# A nanobody against a PqqD family protein

How does a binder grip a surface where greasy side chains lie among polar and charged ones? The site on this PqqD family protein from Alicyclobacillus ferrooxydans poses that problem: its helices mix hydrocarbon with carboxylates and amides, and an adjoining strand offers backbone hydrogen bonds. Every structure and every change in binding described here comes from computation, not experiment.

Target sequence: MSCVYRWGAQVESVSVDEEWLVMDPENMSMTKLEDVAAFIWSRLQMPCTIDALVSRVVVEFDVSRAQAESDVVQFLNELQVMGLVERND

Starting nanobody: QVQLVEYGGGSVQAGGYLRLSCVASGSTSSILLMGWYRQAPGKERELVASIMSRGVETYADSVKGRFTISRDNAKNTVYLQMNSLKPEDTAVYYCAAVINDDELERYWGQGTQVTVSS

Computed backbone of the complex, before any changes:
């Protein structure tokens, strides 16, 4: 079973006008997500594998699988560094 | 492997503005995200703003609406436009970058002083 990703336990997030606002009370910070980032973020409400996210991005945004994989992996790493998602093996 | 140099700090009166820049050099093609932190006397270093490789921005609650982060990838430079400055913004501002490697290490600049007088 591949690693799964989901919202960090402390994260609070709401959807407003097809954008997502991500609040991190521990760091007292806010992040606004739109477009592809908002789409990926919305899927992370439930545990997701990279492969599942990539498959959804390919269909939703009509991009190559190679491009989607690179973008998804890079975005998940950025979210993990910011403490906004957690990874479980 | 990445060096960060901050520019643009200084003294300004409340209500004023400053623009900080941070130039990255070295192994810059691996930079995952860049940002600004600050540390006021007697306080811990705190996030001010960060920007991901594809432009997703994060701001501390205390600066949202007043500060804007931006990134020029061709110049390996990140900027912080600070408007409507307040005395509580007085701090040493540090540029930070995370390299997309196995360790995802955060690298720091030397810091630049920003002083806001009332």

Numbering is sequential along each chain, not by an antibody scheme, and residues belong to the binder unless assigned to the target. Each mutant is made from, and compared with, the best design so far, called the incumbent.

## Arg54→Phe + Glu103→Thr + Leu104→Gly

All told, this mutant is predicted to bind far more strongly, and it becomes the incumbent. In CDR2, Arg54 forms a salt bridge with target Asp71; Phe54 instead rests against target Asp71 and Phe75, plausibly trading a water-exposed ion pair for buried surface. In CDR3, neither residue at 103 makes steady contact, and Gly104 gives up most of leucine's contact with target Val81. Leu32 also lets go of target Asn77. This mutant alone cannot apportion the credit.

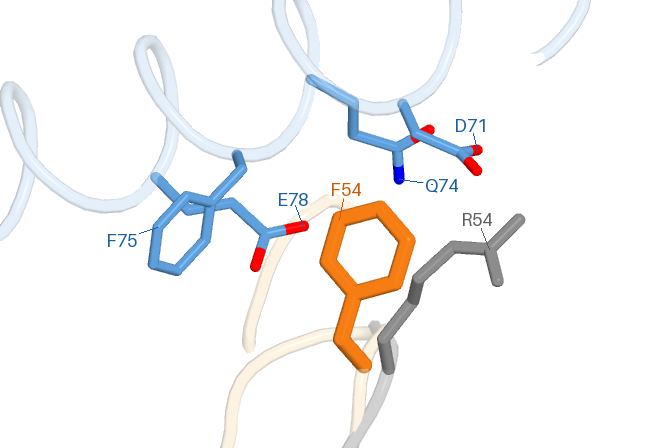
Arg54→Phe near target Asp71, Gln74, Phe75 and Glu78, with the old side chain gray, the new one orange and target residues blue. The close-ups each come from a single predicted structure, whose polar contacts are dashed; only those that persist from model to model count as bonds in the text.

## Asn100→Tyr

Following this CDR3 swap, the modelled complex is far less stable. Asn100 only grazes target Asn77, yet with tyrosine no reliable binding geometry emerges. The ring may be too bulky here, and the incumbent stays.

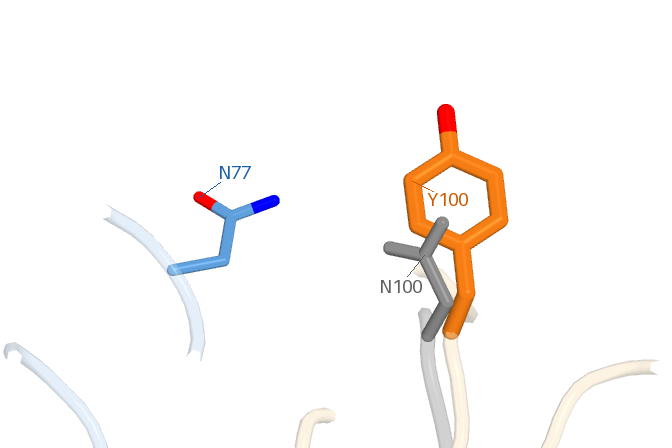
Asn100→Tyr, overlaid on the earlier pose, near target Asn77.

## Ser29→Phe

Under this CDR1 swap, predicted affinity rises, and Phe29 is carried forward. Neither residue holds a contact with the target, so the effect is presumably indirect. Leu33 gains a backbone hydrogen bond to target Glu78, and Arg106 bonds to the backbone of target Val81. Meanwhile, Leu33 stops packing against those two target residues, and Ser50 leaves target Met82.

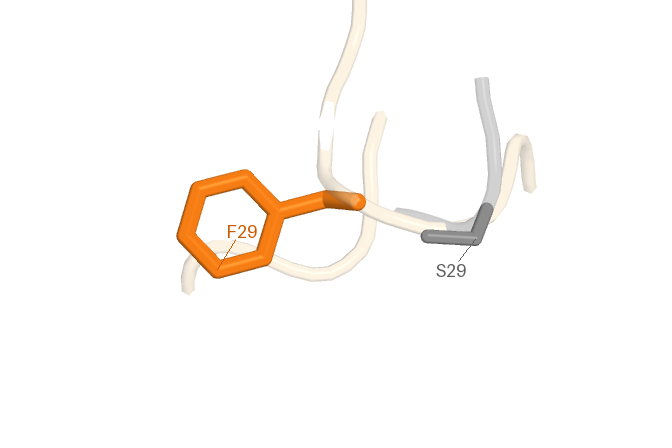
Ser29→Phe, with the old binder overlaid on the new pose and no target residue near enough to draw.

## Asn100→Asp

On balance, the aspartate mutant is expected to bind about as well as the incumbent, which stays. Asn100 now brushes target Gln74, while Asp100 brushes target Asn77. This marginal position seems to tolerate a new charge when size is conserved.

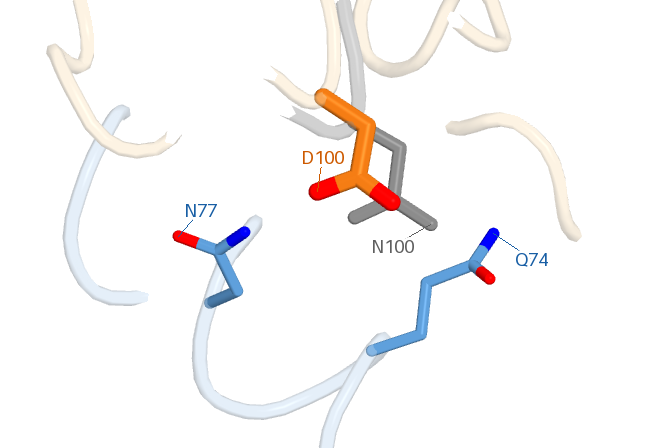
Asn100→Asp near target Gln74 and Asn77.

## Leu32→Arg

With arginine at this CDR1 position, the computed complex is less stable, and leucine is kept. Leu32 lies against target Gln74 and Glu78. Arg32 retains only the glutamate contact, with no salt bridge, and Leu33 loses its backbone hydrogen bond. A nearby acid apparently does not guarantee a useful ion pair.

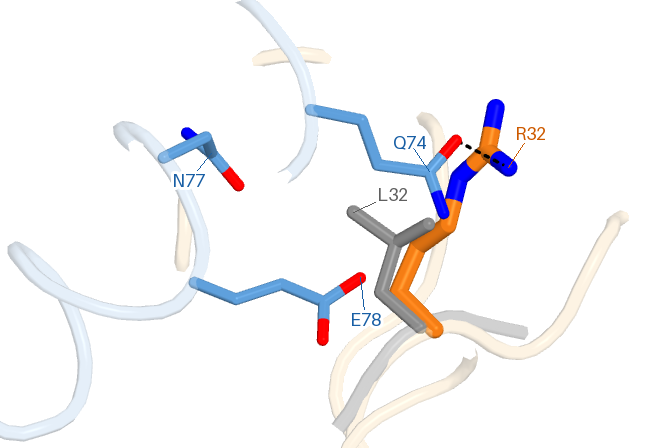
Leu32→Arg near target Gln74, Asn77 and Glu78.

## Thr58→Trp

Predicted affinity falls steeply under this CDR2 swap, which is dropped. Thr58 hydrogen-bonds to target Thr31 and nestles against target Thr31 and Met82. Tryptophan yields no dependable pose, probably because it removes the hydroxyl and overfills the space beside the strand.

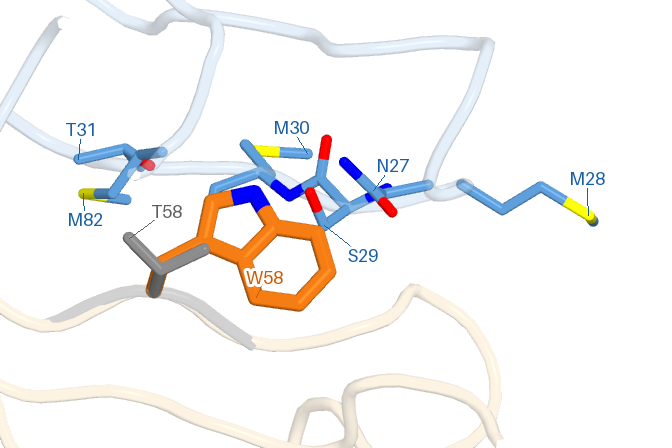
Thr58→Trp, overlaid on the earlier pose, near target Met30, Thr31 and Met82.

## Met52→Leu

All told, the leucine mutant is predicted to bind far more weakly, so methionine stays. From CDR2, Met52 reaches target Phe75, Glu78, Leu79 and Met82; with Leu52, the model finds no convincing placement. Both are hydrophobic, suggesting that methionine's flexible, unbranched shape matters.

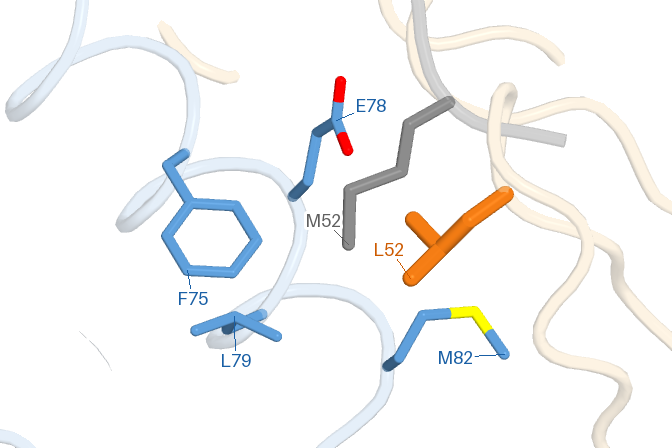
Met52→Leu near target Phe75, Glu78, Leu79 and Met82.

## Phe54→Arg + Thr58→Ser + Gly104→Asp

Following these swaps, the modelled complex is much less stable, and none is kept. The binder adopts a different pose. Position 54 leaves target Asp71, Gln74 and Phe75 for Glu12; position 58 leaves target Thr31 and Met82 for Pro25 and Glu26; Asp104 meets target Met30. The original grip is lost, but no single swap can yet be blamed.

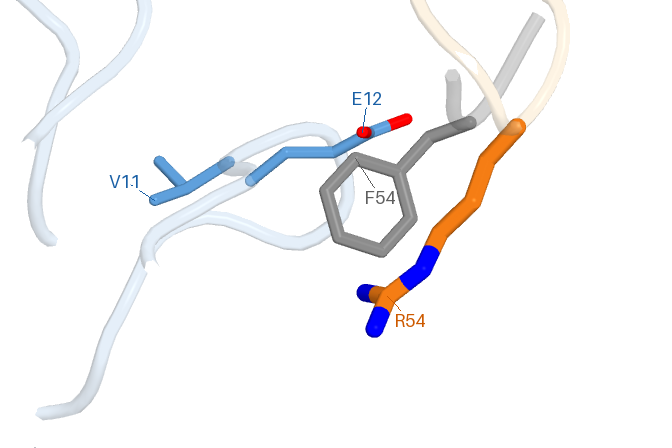
Phe54→Arg, with the old binder overlaid on the new pose, near target Val11 and Glu12.

## Phe54→Arg

Under this reversion alone, computed affinity drops sharply, and Phe54 stays. Its contacts with target Asp71, Gln74 and Phe75 give way to an uncertain pose. This isolates the ring's importance in the incumbent and suggests that it contributed to the first mutant's gain.

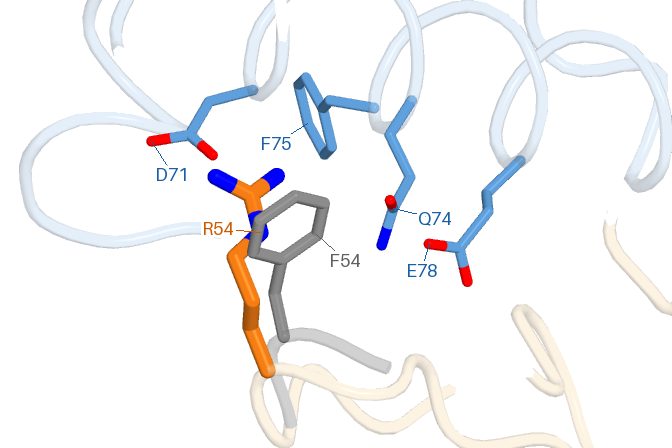
Phe54→Arg, overlaid on the earlier pose, near target Asp71, Gln74, Phe75 and Glu78.

## Gly104→Asn

Overall, this mutant is expected to bind much like the incumbent, which keeps its place. Glycine scarcely reaches target Val81, whereas asparagine leans on it and hydrogen-bonds to target Asn77. The new bond may merely replace bonds to water.

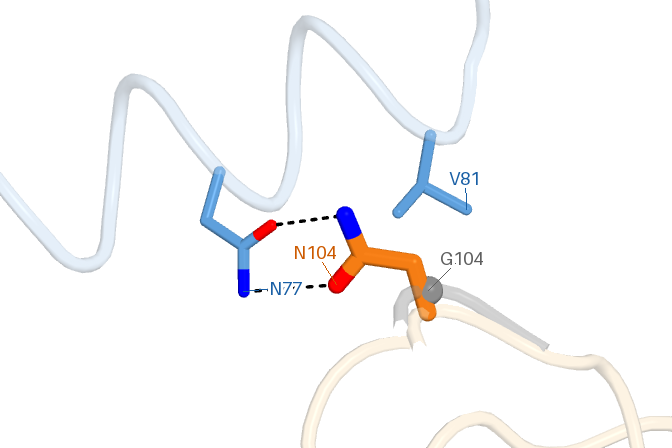
Gly104→Asn near target Asn77 and Val81.

## Met52→Glu

After this swap, the complex is predicted to be far less stable, and Met52 is retained. No trustworthy pose remains. Glutamate would bring a charge among target Phe75, Leu79 and Met82, next to the like-charged Glu78. Together with the leucine result, this suggests a need for both nonpolar character and the right shape.

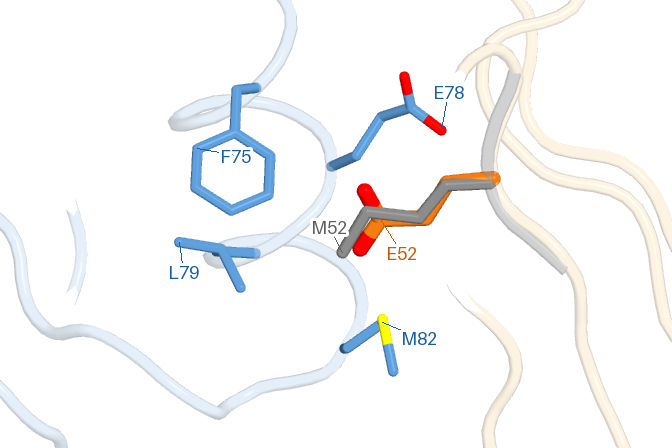
Met52→Glu, overlaid on the earlier pose, near target Phe75, Glu78, Leu79 and Met82.

## Tyr59→Arg

Modelled affinity declines under this CDR2 swap, so tyrosine stays. Both residues make the same backbone-to-backbone hydrogen bond with target Met30, but framework Lys64 loses its contact with that methionine. The ring may help organize its neighbours.

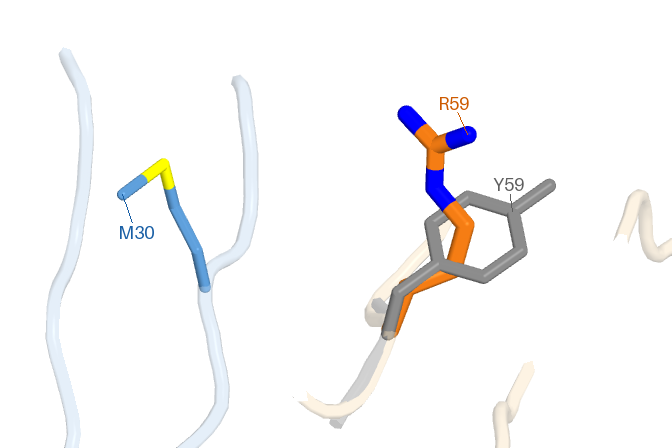
Tyr59→Arg near target Met30.

## Gly104→His

All told, the histidine mutant is predicted to bind about equally well, and the incumbent stands. The ring settles against target Asn77 and Val81, where glycine offers almost nothing. As with asparagine, added contact here seems to buy little.

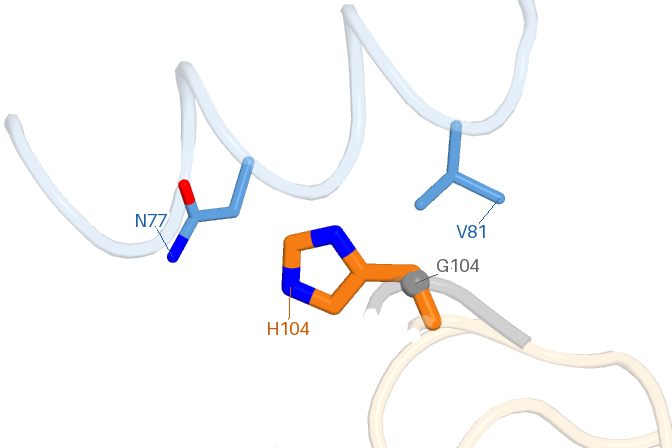
Gly104→His near target Asn77 and Val81.

## Phe54→Arg + Thr58→Ser + Arg106→Trp

Following these swaps, the computed complex is far less stable, and all are discarded. They remove the Phe54 ring, the Thr58 methyl and the CDR3 arginine that bonds to the backbone of target Val81, leaving no credible pose. Arg54 alone does comparable damage, so the other two cannot be judged.

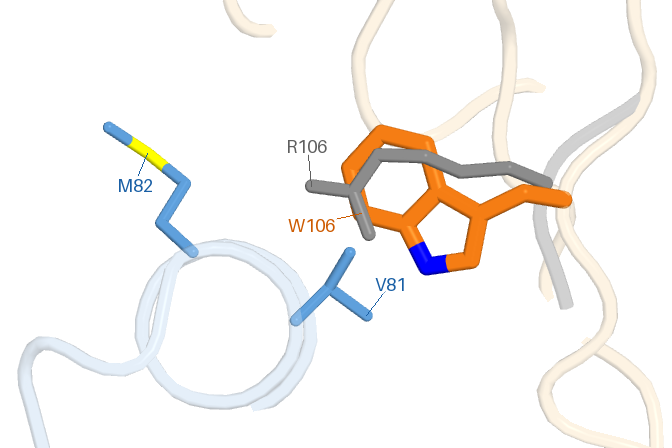
Arg106→Trp, overlaid on the earlier pose, near target Val81 and Met82.

## Leu32→Trp + Gly104→Asn + Arg106→Tyr

Under these swaps, predicted affinity falls a long way, and the incumbent remains. Leucine's fit against target Gln74 and Glu78 and arginine's bond to target Val81 give way to an unresolved pose. Since Asn104 alone is neutral, suspicion falls on either aromatic swap or on the combination.

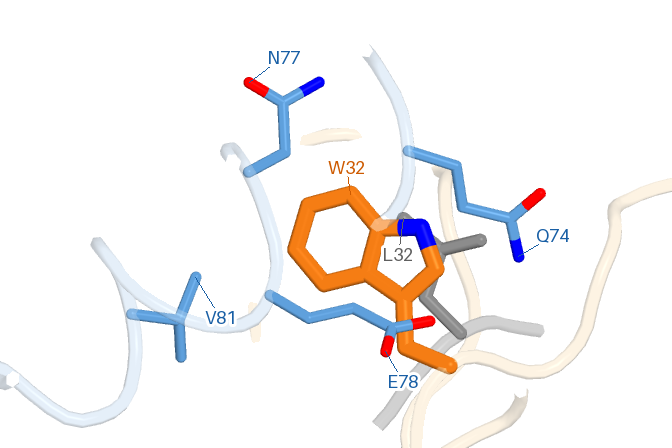
Leu32→Trp near target Gln74, Asn77, Glu78 and Val81.

## Gly55→Asn

On balance, this CDR2 mutant is predicted to bind more strongly, and it becomes the incumbent. Neither residue makes lasting target contact. Elsewhere, Leu32, Leu33 and Ser50 regain target Asn77, Val81 and Met82, respectively. Leu33 loses its backbone bond to target Glu78, Met52 leaves target Phe75, and Phe54 leaves target Gln74. These exchanges do not clearly explain the gain; asparagine may steady the loop.

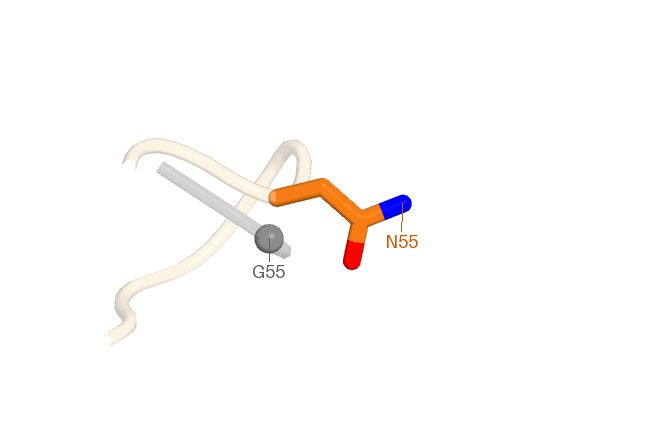
Gly55→Asn, with no target residue near enough to draw.

## What this target asks of a binder

The best design carries Ser29→Phe + Arg54→Phe + Gly55→Asn + Glu103→Thr + Leu104→Gly. It is predicted to bind far more strongly than the starting nanobody, with a confidently modelled interface.

Final nanobody: QVQLVEYGGGSVQAGGYLRLSCVASGSTFSILLMGWYRQAPGKERELVASIMSFNVETYADSVKGRFTISRDNAKNTVYLQMNSLKPEDTAVYYCAAVINDDTGERYWGQGTQVTVSS

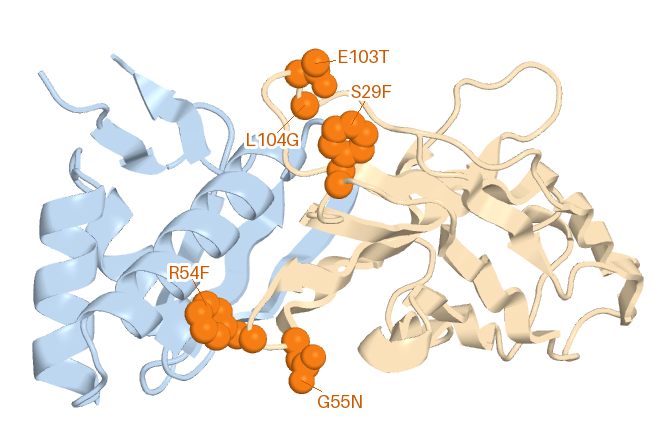
The final complex, with the target pale blue, the binder pale orange and side chains that differ from the start as orange spheres.

The predictions favor an interface built on CDR2. Position 54 suits an aromatic ring, which in the final model lies against target Val36, Ala37, Ile40, Asp71 and Phe75. Position 52 suits flexible methionine against target Glu78 and Met82, and position 58 a small side chain whose hydroxyl reaches target Thr31. Ser53 hydrogen-bonds to target Glu78, while Tyr59 and Asp61 pair backbones with target Met30 and Met28.

Around this core, the models favor leucine at 32, retain the Arg106 bond to target Val81, and reward Phe29 and Asn55, apparently indirectly. They disfavor arginine at 32, 54 or 59, leucine or glutamate at 52, and large rings at 58 or 100. Extra contacts from asparagine or histidine at 104 bring no clear predicted benefit.